Scientist: The site on this 2Fe-2S ferredoxin-type domain-containing protein, from an Acidobacteriota bacterium, mixes aromatic rings and a methionine with charges of both signs. How should a 78-residue minibinder meet a surface both oily and polar?

The target is: MSDFYEPWEKLIRLVILGRAFEVPEKNILLRQLQYISEDIGMGRYCWNGECRYCEVHFEKPGDPTQYPGLACRVRGTDGMRLTKLAPEVRYNLSDALAAAPPEEDAPEPSPRPSTPPAD

The starting binder is: NLPSKIKTDRQVTEHMNAIKDLVYLIRKTKSKKEVREYKRELMKIARVIRRWIKKNKGSEYALNIKDDLKLLLRMASR

Here is the predicted structure of the unmutated complex.
Amino acid sequence: MSDFYEPWEKLIRLVILGRAFEVPEKNILLRQLQYISEDIGMGRYCWNGECRYCEVHFEKPGDPTQYPGLACRVRGTDGMRLTKLAPEVRYNLSDALAAAPPEEDAPEPSPRPSTPPAD
Amino acid sequence: NLPSKIKTDRQVTEHMNAIKDLVYLIRKTKSKKEVREYKRELMKIARVIRRWIKKNKGSEYALNIKDDLKLLLRMASR
Repeated sequence: MSDFYEPWEKLIRLVILGRAFEVPEKNILLRQLQYISEDIGMGRYCWNGECRYCEVHFEKPGDPTQYPGLACRVRGTDGMRLTKLAPEVRYNLSDALAAAPPEEDAPEPSPRPSTPPAD
Repeated sequence: NLPSKIKTDRQVTEHMNAIKDLVYLIRKTKSKKEVREYKRELMKIARVIRRWIKKNKGSEYALNIKDDLKLLLRMASR
């Protein structure tokens, strides 16, 4: 089965409106959101920075600045926090947000299966 | 009305939105006859999009559209 994602080796933590998720590293944020909710695939996103329906506000660990960004242009990094979502994104994530644990209750991100180092 | 060839980024979006409309209809509709008709139209539009993807091979934009189309076609088959 074809993979919908750019090659990745581990899941990383993404926090969205206070809820914890695990998403593939090294992928565009909008694709990472699609990983946690197929409804993102039904959203009216242009994927070309024109429509702005994928707009979010985000913070990075250790940086209190809130940045605006387009999820189709920004790559999510470990510990990134989405603090505001455009209506289309919020709608497409509504079920996932309802099901996800609060950040403080979330388990550590799952590592990909790996063989212990040889030698 | 969708053109038979995609020449602009706006036309990419228009074709992809038409795919999404059809996926919604396919998943909502219980009549097998109507679902088959929607799937026929969906595949017709998908062929146009795939042609555009092939002509734009290597672009990150085309790769994102290709992956979205794959997901949408999977959703239509459920």

Colleague: We can judge each mutant against the incumbent, the best design so far. Every structure and every effect on binding here is computed rather than measured.

Scientist: What does Asp21→Tyr, in the binder's first helix, do to affinity?

Colleague: It lowers predicted affinity sharply. Asp21 forms a salt bridge with target Arg44, and the mutant has no reliable bound arrangement. Losing the charge and adding a bulky ring may both contribute.

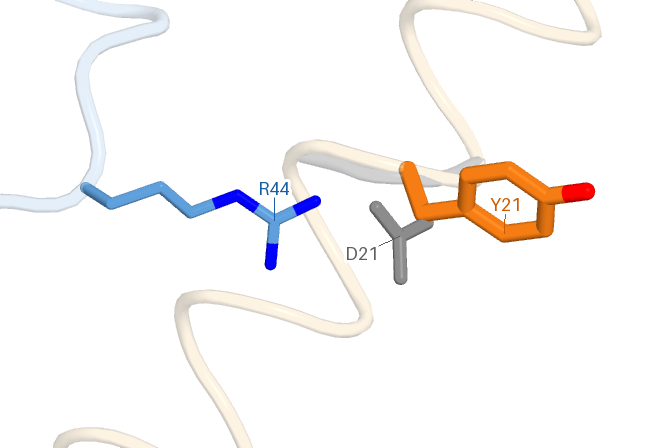
Asp21→Tyr overlaid on the incumbent's pose near target Arg44, with the old side chain gray, the new one orange and target residues blue. Only one of the repeated predictions is pictured each time, with dashes for its possible hydrogen bonds; a bond that most other predictions lack is treated as absent in the text.

Scientist: If we introduce Met75→Asp in the third helix, should we expect improvement?

Colleague: No, expect a large decline. Met75 rests against target Glu38 and Met42, and the mutant cannot be placed with confidence. Aspartate probably repels the glutamate while offering the methionine little nonpolar surface.

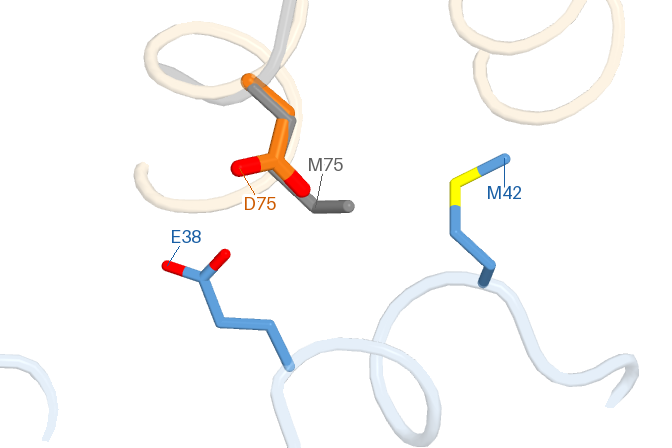
Met75→Asp overlaid on the incumbent's pose, with target Glu38 and Met42.

Scientist: Is Met75→Ser neutral as far as binding goes?

Colleague: No, it is predicted to be very detrimental, again with an uncertain pose. Serine is uncharged, so repulsion cannot explain both results. More likely, both short polar residues lose methionine's reach and packing.

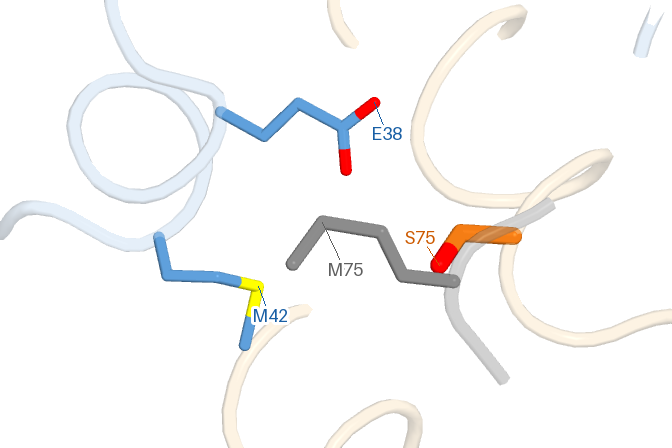
Met75→Ser beside target Glu38 and Met42.

Scientist: Does the Asp21→Asn mutant hold the target more tightly?

Colleague: Seemingly not; its modelled grip loosens. The salt bridge to target Arg44 becomes a hydrogen bond. Asparagine is nearly the same size as aspartate, which suggests that the charge itself matters.

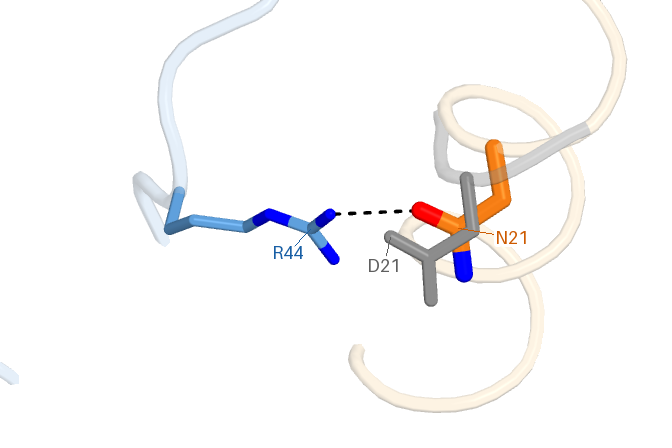
Asp21→Asn beside target Arg44.

Scientist: And with Asp21→Glu, is binding stronger or weaker?

Colleague: Weaker, by prediction. Glutamate keeps the charge but makes no lasting contact with target Arg44. Its extra methylene probably misplaces the carboxylate, so this pairing seems to depend on length too.

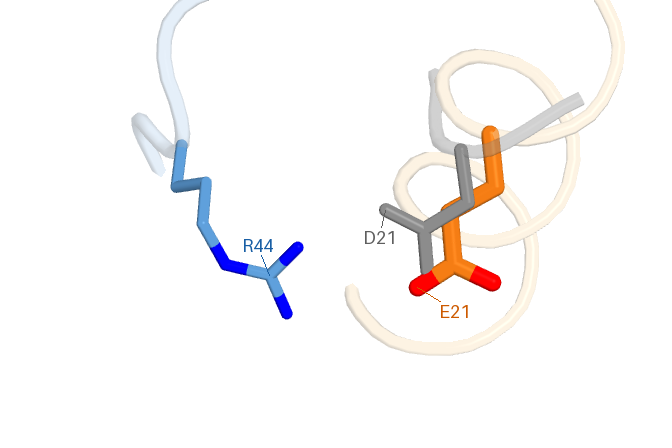
Asp21→Glu beside target Arg44.

Scientist: What does Lys20→Asp, in the first helix, do to affinity?

Colleague: Computed affinity falls steeply. Lys20 lies against target Met42 and hydrogen-bonds to the backbone of target Gly43, whereas the mutant has no dependable placement. A short, negative side chain probably suits neither role.

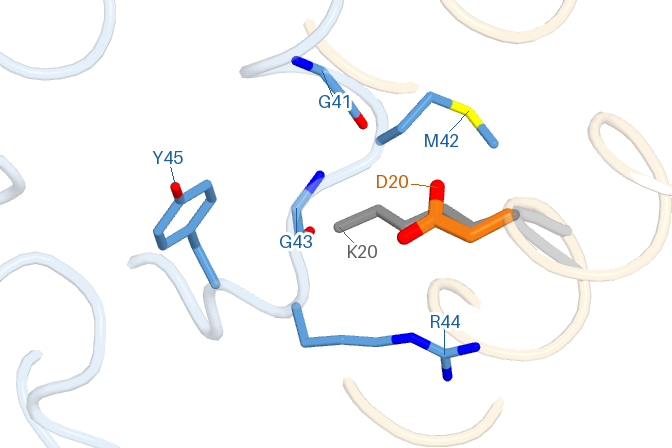
Lys20→Asp overlaid on the incumbent's pose, with target Gly41 through Tyr45.

Scientist: Should we expect Asp67→Leu, in the third helix, to improve the binder?

Colleague: Yes, a large improvement is expected, and this becomes the incumbent. Asp67 only grazes target Asp3, Phe4 and Arg31, while leucine nestles against Phe4, Tyr5 and Arg31. Binder Leu63 also gains contact with target Glu6, though binder Asp68 loses its salt bridge to Arg31. Covering the aromatic rings with a nonpolar side chain apparently outweighs that loss.

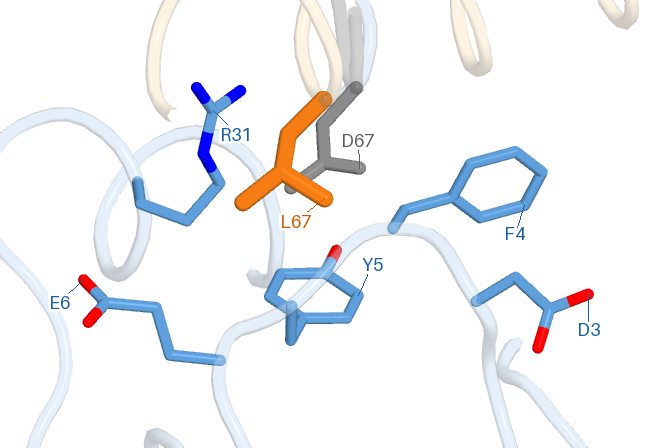
Asp67→Leu among target Asp3, Phe4, Tyr5, Glu6 and Arg31.

Scientist: Is Leu67→Val then a neutral change?

Colleague: No, it is detrimental in the prediction. Valine touches target Phe4 and Arg31 but misses Tyr5. Binder Asp68 regains its salt bridge, and binder Leu63 leaves target Glu6. Valine seems too short to cover the patch.

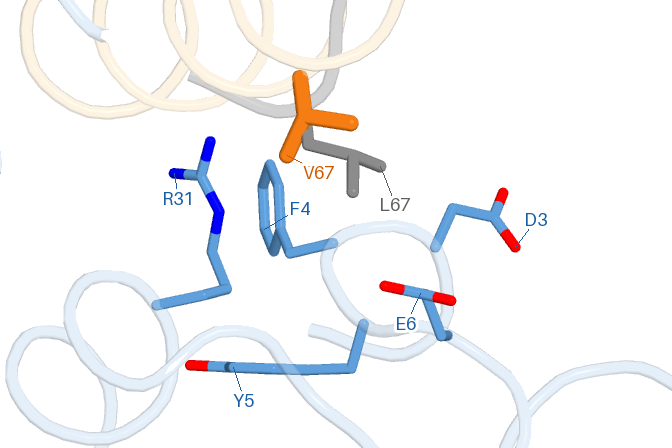
Leu67→Val among target Asp3, Phe4, Tyr5, Glu6 and Arg31.

Scientist: Does the Lys20→Val mutant hold on more tightly?

Colleague: Seemingly not; its predicted grip stays similar, so Lys20 remains. Valine keeps the contact with target Met42 and drops the bond to Gly43, while binder Asn64 gains one to the backbone of target Trp47. Set beside aspartate's result, this suggests that nonpolar contact matters more here than positive charge.

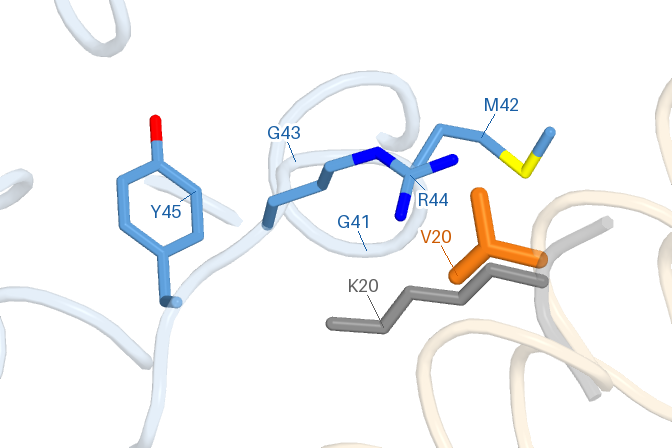
Lys20→Val beside target Gly41 through Tyr45.

Scientist: Pick the word for binding after Glu60→Asp, in the third helix: stronger or weaker?

Colleague: Neither; it is computed to be about equal, and Glu60 stays. The shorter acid gives up a salt bridge to target Arg75. Meanwhile target Glu38 gains a bridge to binder Arg78 and loses contact with binder Met75. The original bridge may be worth little, or be compensated.

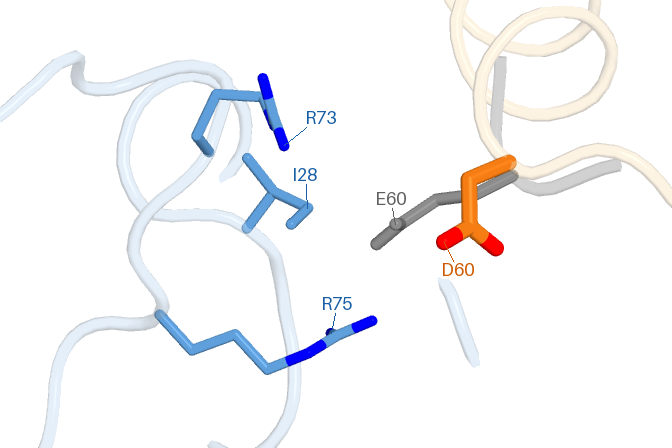
Glu60→Asp with target Ile28, Arg73 and Arg75.

Scientist: What does Tyr61→His, next along that helix, do to affinity?

Colleague: It raises predicted affinity, and His61 joins Leu67 in the incumbent. Tyrosine leans on target Trp47 and Asn48; histidine touches Asn48 and hydrogen-bonds to it. Binder Asn64 gains a bond to the Trp47 backbone, while binder Glu60 loses target Arg75. The smaller polar ring plausibly fits this loop better.

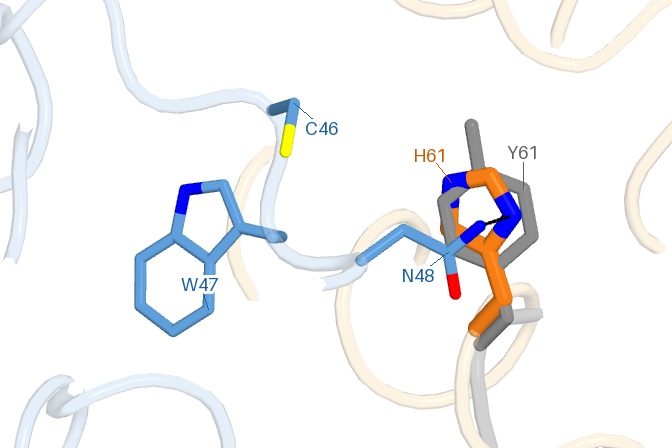
Tyr61→His beside target Cys46, Trp47 and Asn48.

Scientist: If we now introduce Leu67→Asp, should the binder improve?

Colleague: No, expect a steep decline. Of leucine's target partners, aspartate keeps only Phe4, and binder Leu63 loses target Glu6. Salt bridges form from binder Asp68 and Arg74 to target Arg31 and Asp119, respectively, but apparently cannot replace the nonpolar packing.

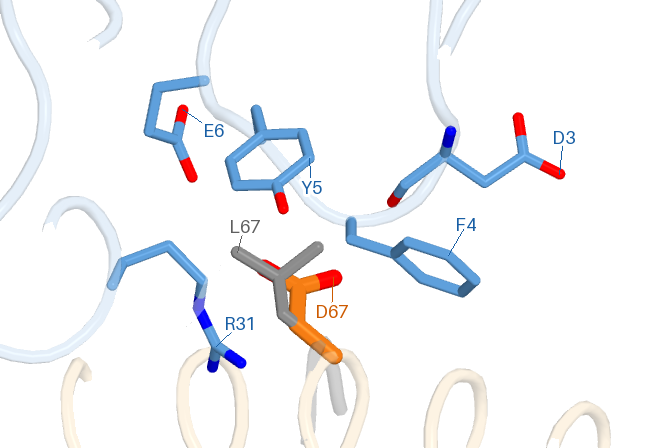
Leu67→Asp among target Asp3, Phe4, Tyr5, Glu6 and Arg31.

Scientist: Is Leu72→Arg, in the third helix, neutral for binding?

Colleague: No, it is predicted to be highly detrimental. Leucine merely brushes target Gly41 and Met42, whereas arginine presses against both and hydrogen-bonds to the Gly41 backbone. Those added contacts don't explain the decline. One possibility is the cost of drawing a charge out of water without an acidic partner.

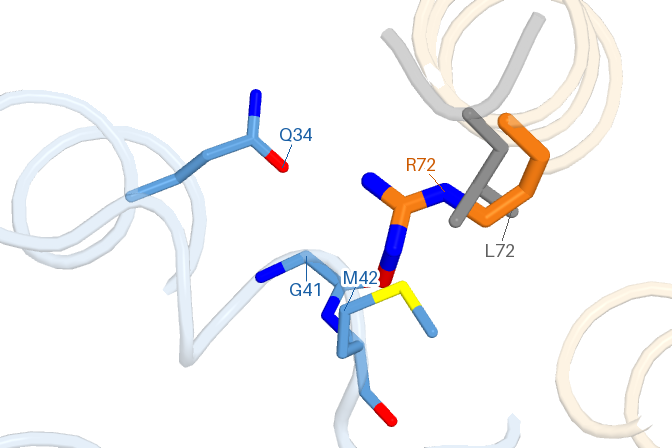
Leu72→Arg with target Gln34, Gly41 and Met42.

Scientist: With His61 present, does Leu67→Val give a tighter hold?

Colleague: Seemingly not; the modelled hold loosens. Valine again misses target Tyr5, and binder Leu63 parts from target Glu6. Binder Asp68 and Arg78 gain salt bridges to target Arg31 and Glu38, yet leucine's reach appears more valuable in both backgrounds.

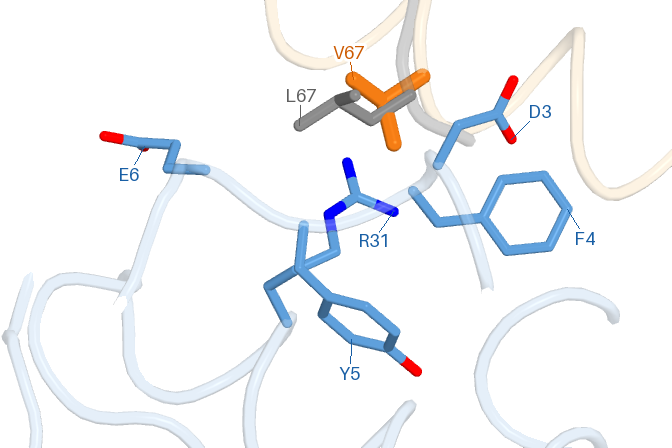
Leu67→Val with target Asp3, Phe4, Tyr5, Glu6 and Arg31.

Scientist: Is binding stronger or weaker with Glu60→Asn?

Colleague: Neither; the prediction is about equal, and the incumbent stands. Glu60 now pairs with target Arg73, while asparagine finds no steady partner. Both replacements here drop a salt bridge at little cost, perhaps because water competes well for these charges.

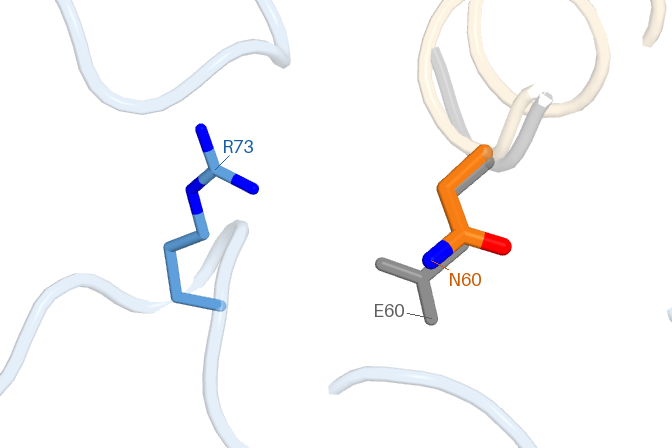
Glu60→Asn near target Arg73.

Scientist: What does Leu71→Glu, in the third helix, do to affinity?

Colleague: It greatly lowers computed affinity. Leucine sits against target Phe4, Gln34 and Glu38; glutamate loses that packing and brings a like charge near Glu38. Binder Arg74 leaves Phe4 and pairs with Glu38, and binder Leu63 loses target Glu6. Repulsion and lost packing probably act together.

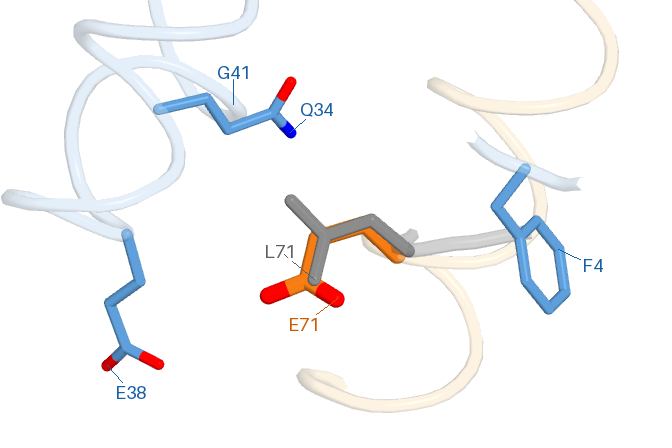
Leu71→Glu among target Phe4, Gln34, Glu38 and Gly41.

Scientist: Should we expect improvement from Asn64→Trp, on the same helix?

Colleague: No, expect a decline. Tryptophan adds contacts with target Glu6 and Ile28 and still touches Trp47, but loses asparagine's hydrogen bond to the Trp47 backbone. Binder His61 loses its bond to target Asn48, and binder Leu63 and Leu67 lose target Glu6 and Arg31, respectively. Although binder Asp68 and Arg78 gain salt bridges, the large ring seems to disturb its neighbours' fit.

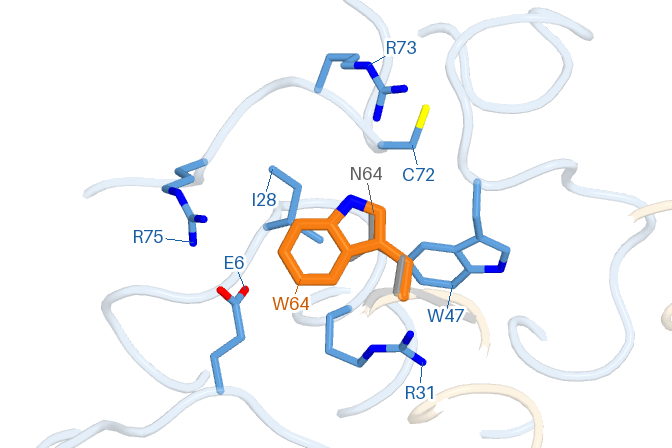
Asn64→Trp among target Glu6, Ile28, Arg31 and Trp47.

Scientist: Is Asp68→Asn, also in the third helix, a neutral change?

Colleague: No, it is predicted to be beneficial, and it is carried forward. Asparagine keeps aspartate's packing and hydrogen bond with target Trp47 and adds a bond to the backbone of target Gly41. An amide can donate hydrogen bonds where a carboxylate cannot, which may explain the gain. Binder Lys20 and Lys70 also pick up target Gly43 and Asp3, respectively, and binder Asn64 trades a backbone hydrogen bond with target Arg31 for a side-chain one.

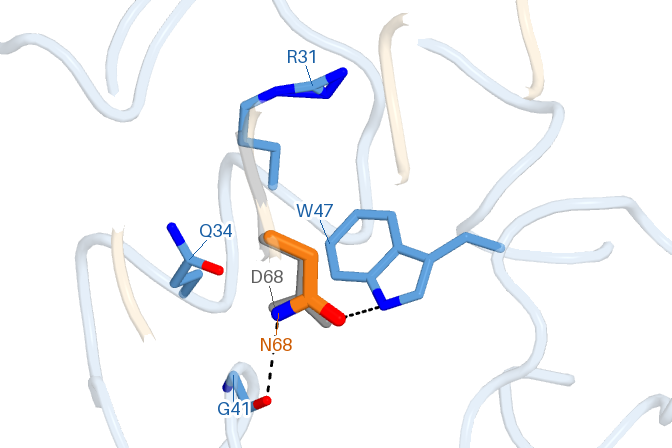
Asp68→Asn among target Arg31, Gln34, Gly41 and Trp47.

Scientist: Which design comes out best overall?

Colleague: The one carrying Asp67→Leu, Tyr61→His and Asp68→Asn. Its predicted binding is far better than the starting binder's, and its interface is modelled with confidence.

Its sequence is: NLPSKIKTDRQVTEHMNAIKDLVYLIRKTKSKKEVREYKRELMKIARVIRRWIKKNKGSEHALNIKLNLKLLLRMASR

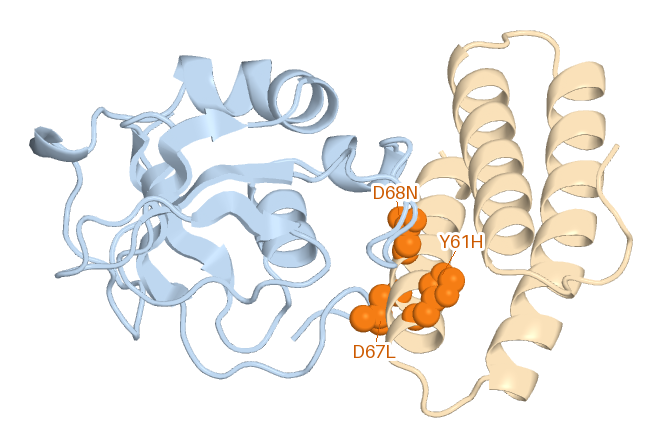
The whole final complex, with the target pale blue, the binder pale orange and the side chains that differ from the start as orange spheres.

Scientist: So what does this target want from a binder?

Colleague: The predictions favor nonpolar side chains of sufficient reach along the binder's third helix: Leu67 against target Phe4, Tyr5 and Arg31, Leu71 against target Phe4 and Gln34, and Met75 against target Met42. Binder position 20 also covers Met42, with either lysine or valine.

Around that packing, they favor closely fitted polar groups. Binder Asp21 offers the charge and length that suit target Arg44, and binder His61 bonds to target Asn48. Asparagines at binder positions 64 and 68 engage target Trp47, with the latter also reaching the Gly41 backbone. Binder position 60 tolerates losing its salt bridge.

They disfavor acids at binder positions 20, 67, 71 and 75, shorter side chains at 67 and 75, bulky rings at 21 and 64, and arginine at 72. On this surface, extra salt bridges repeatedly fail to make up for lost packing in the predictions, so keep the aromatic patch and the methionine covered first.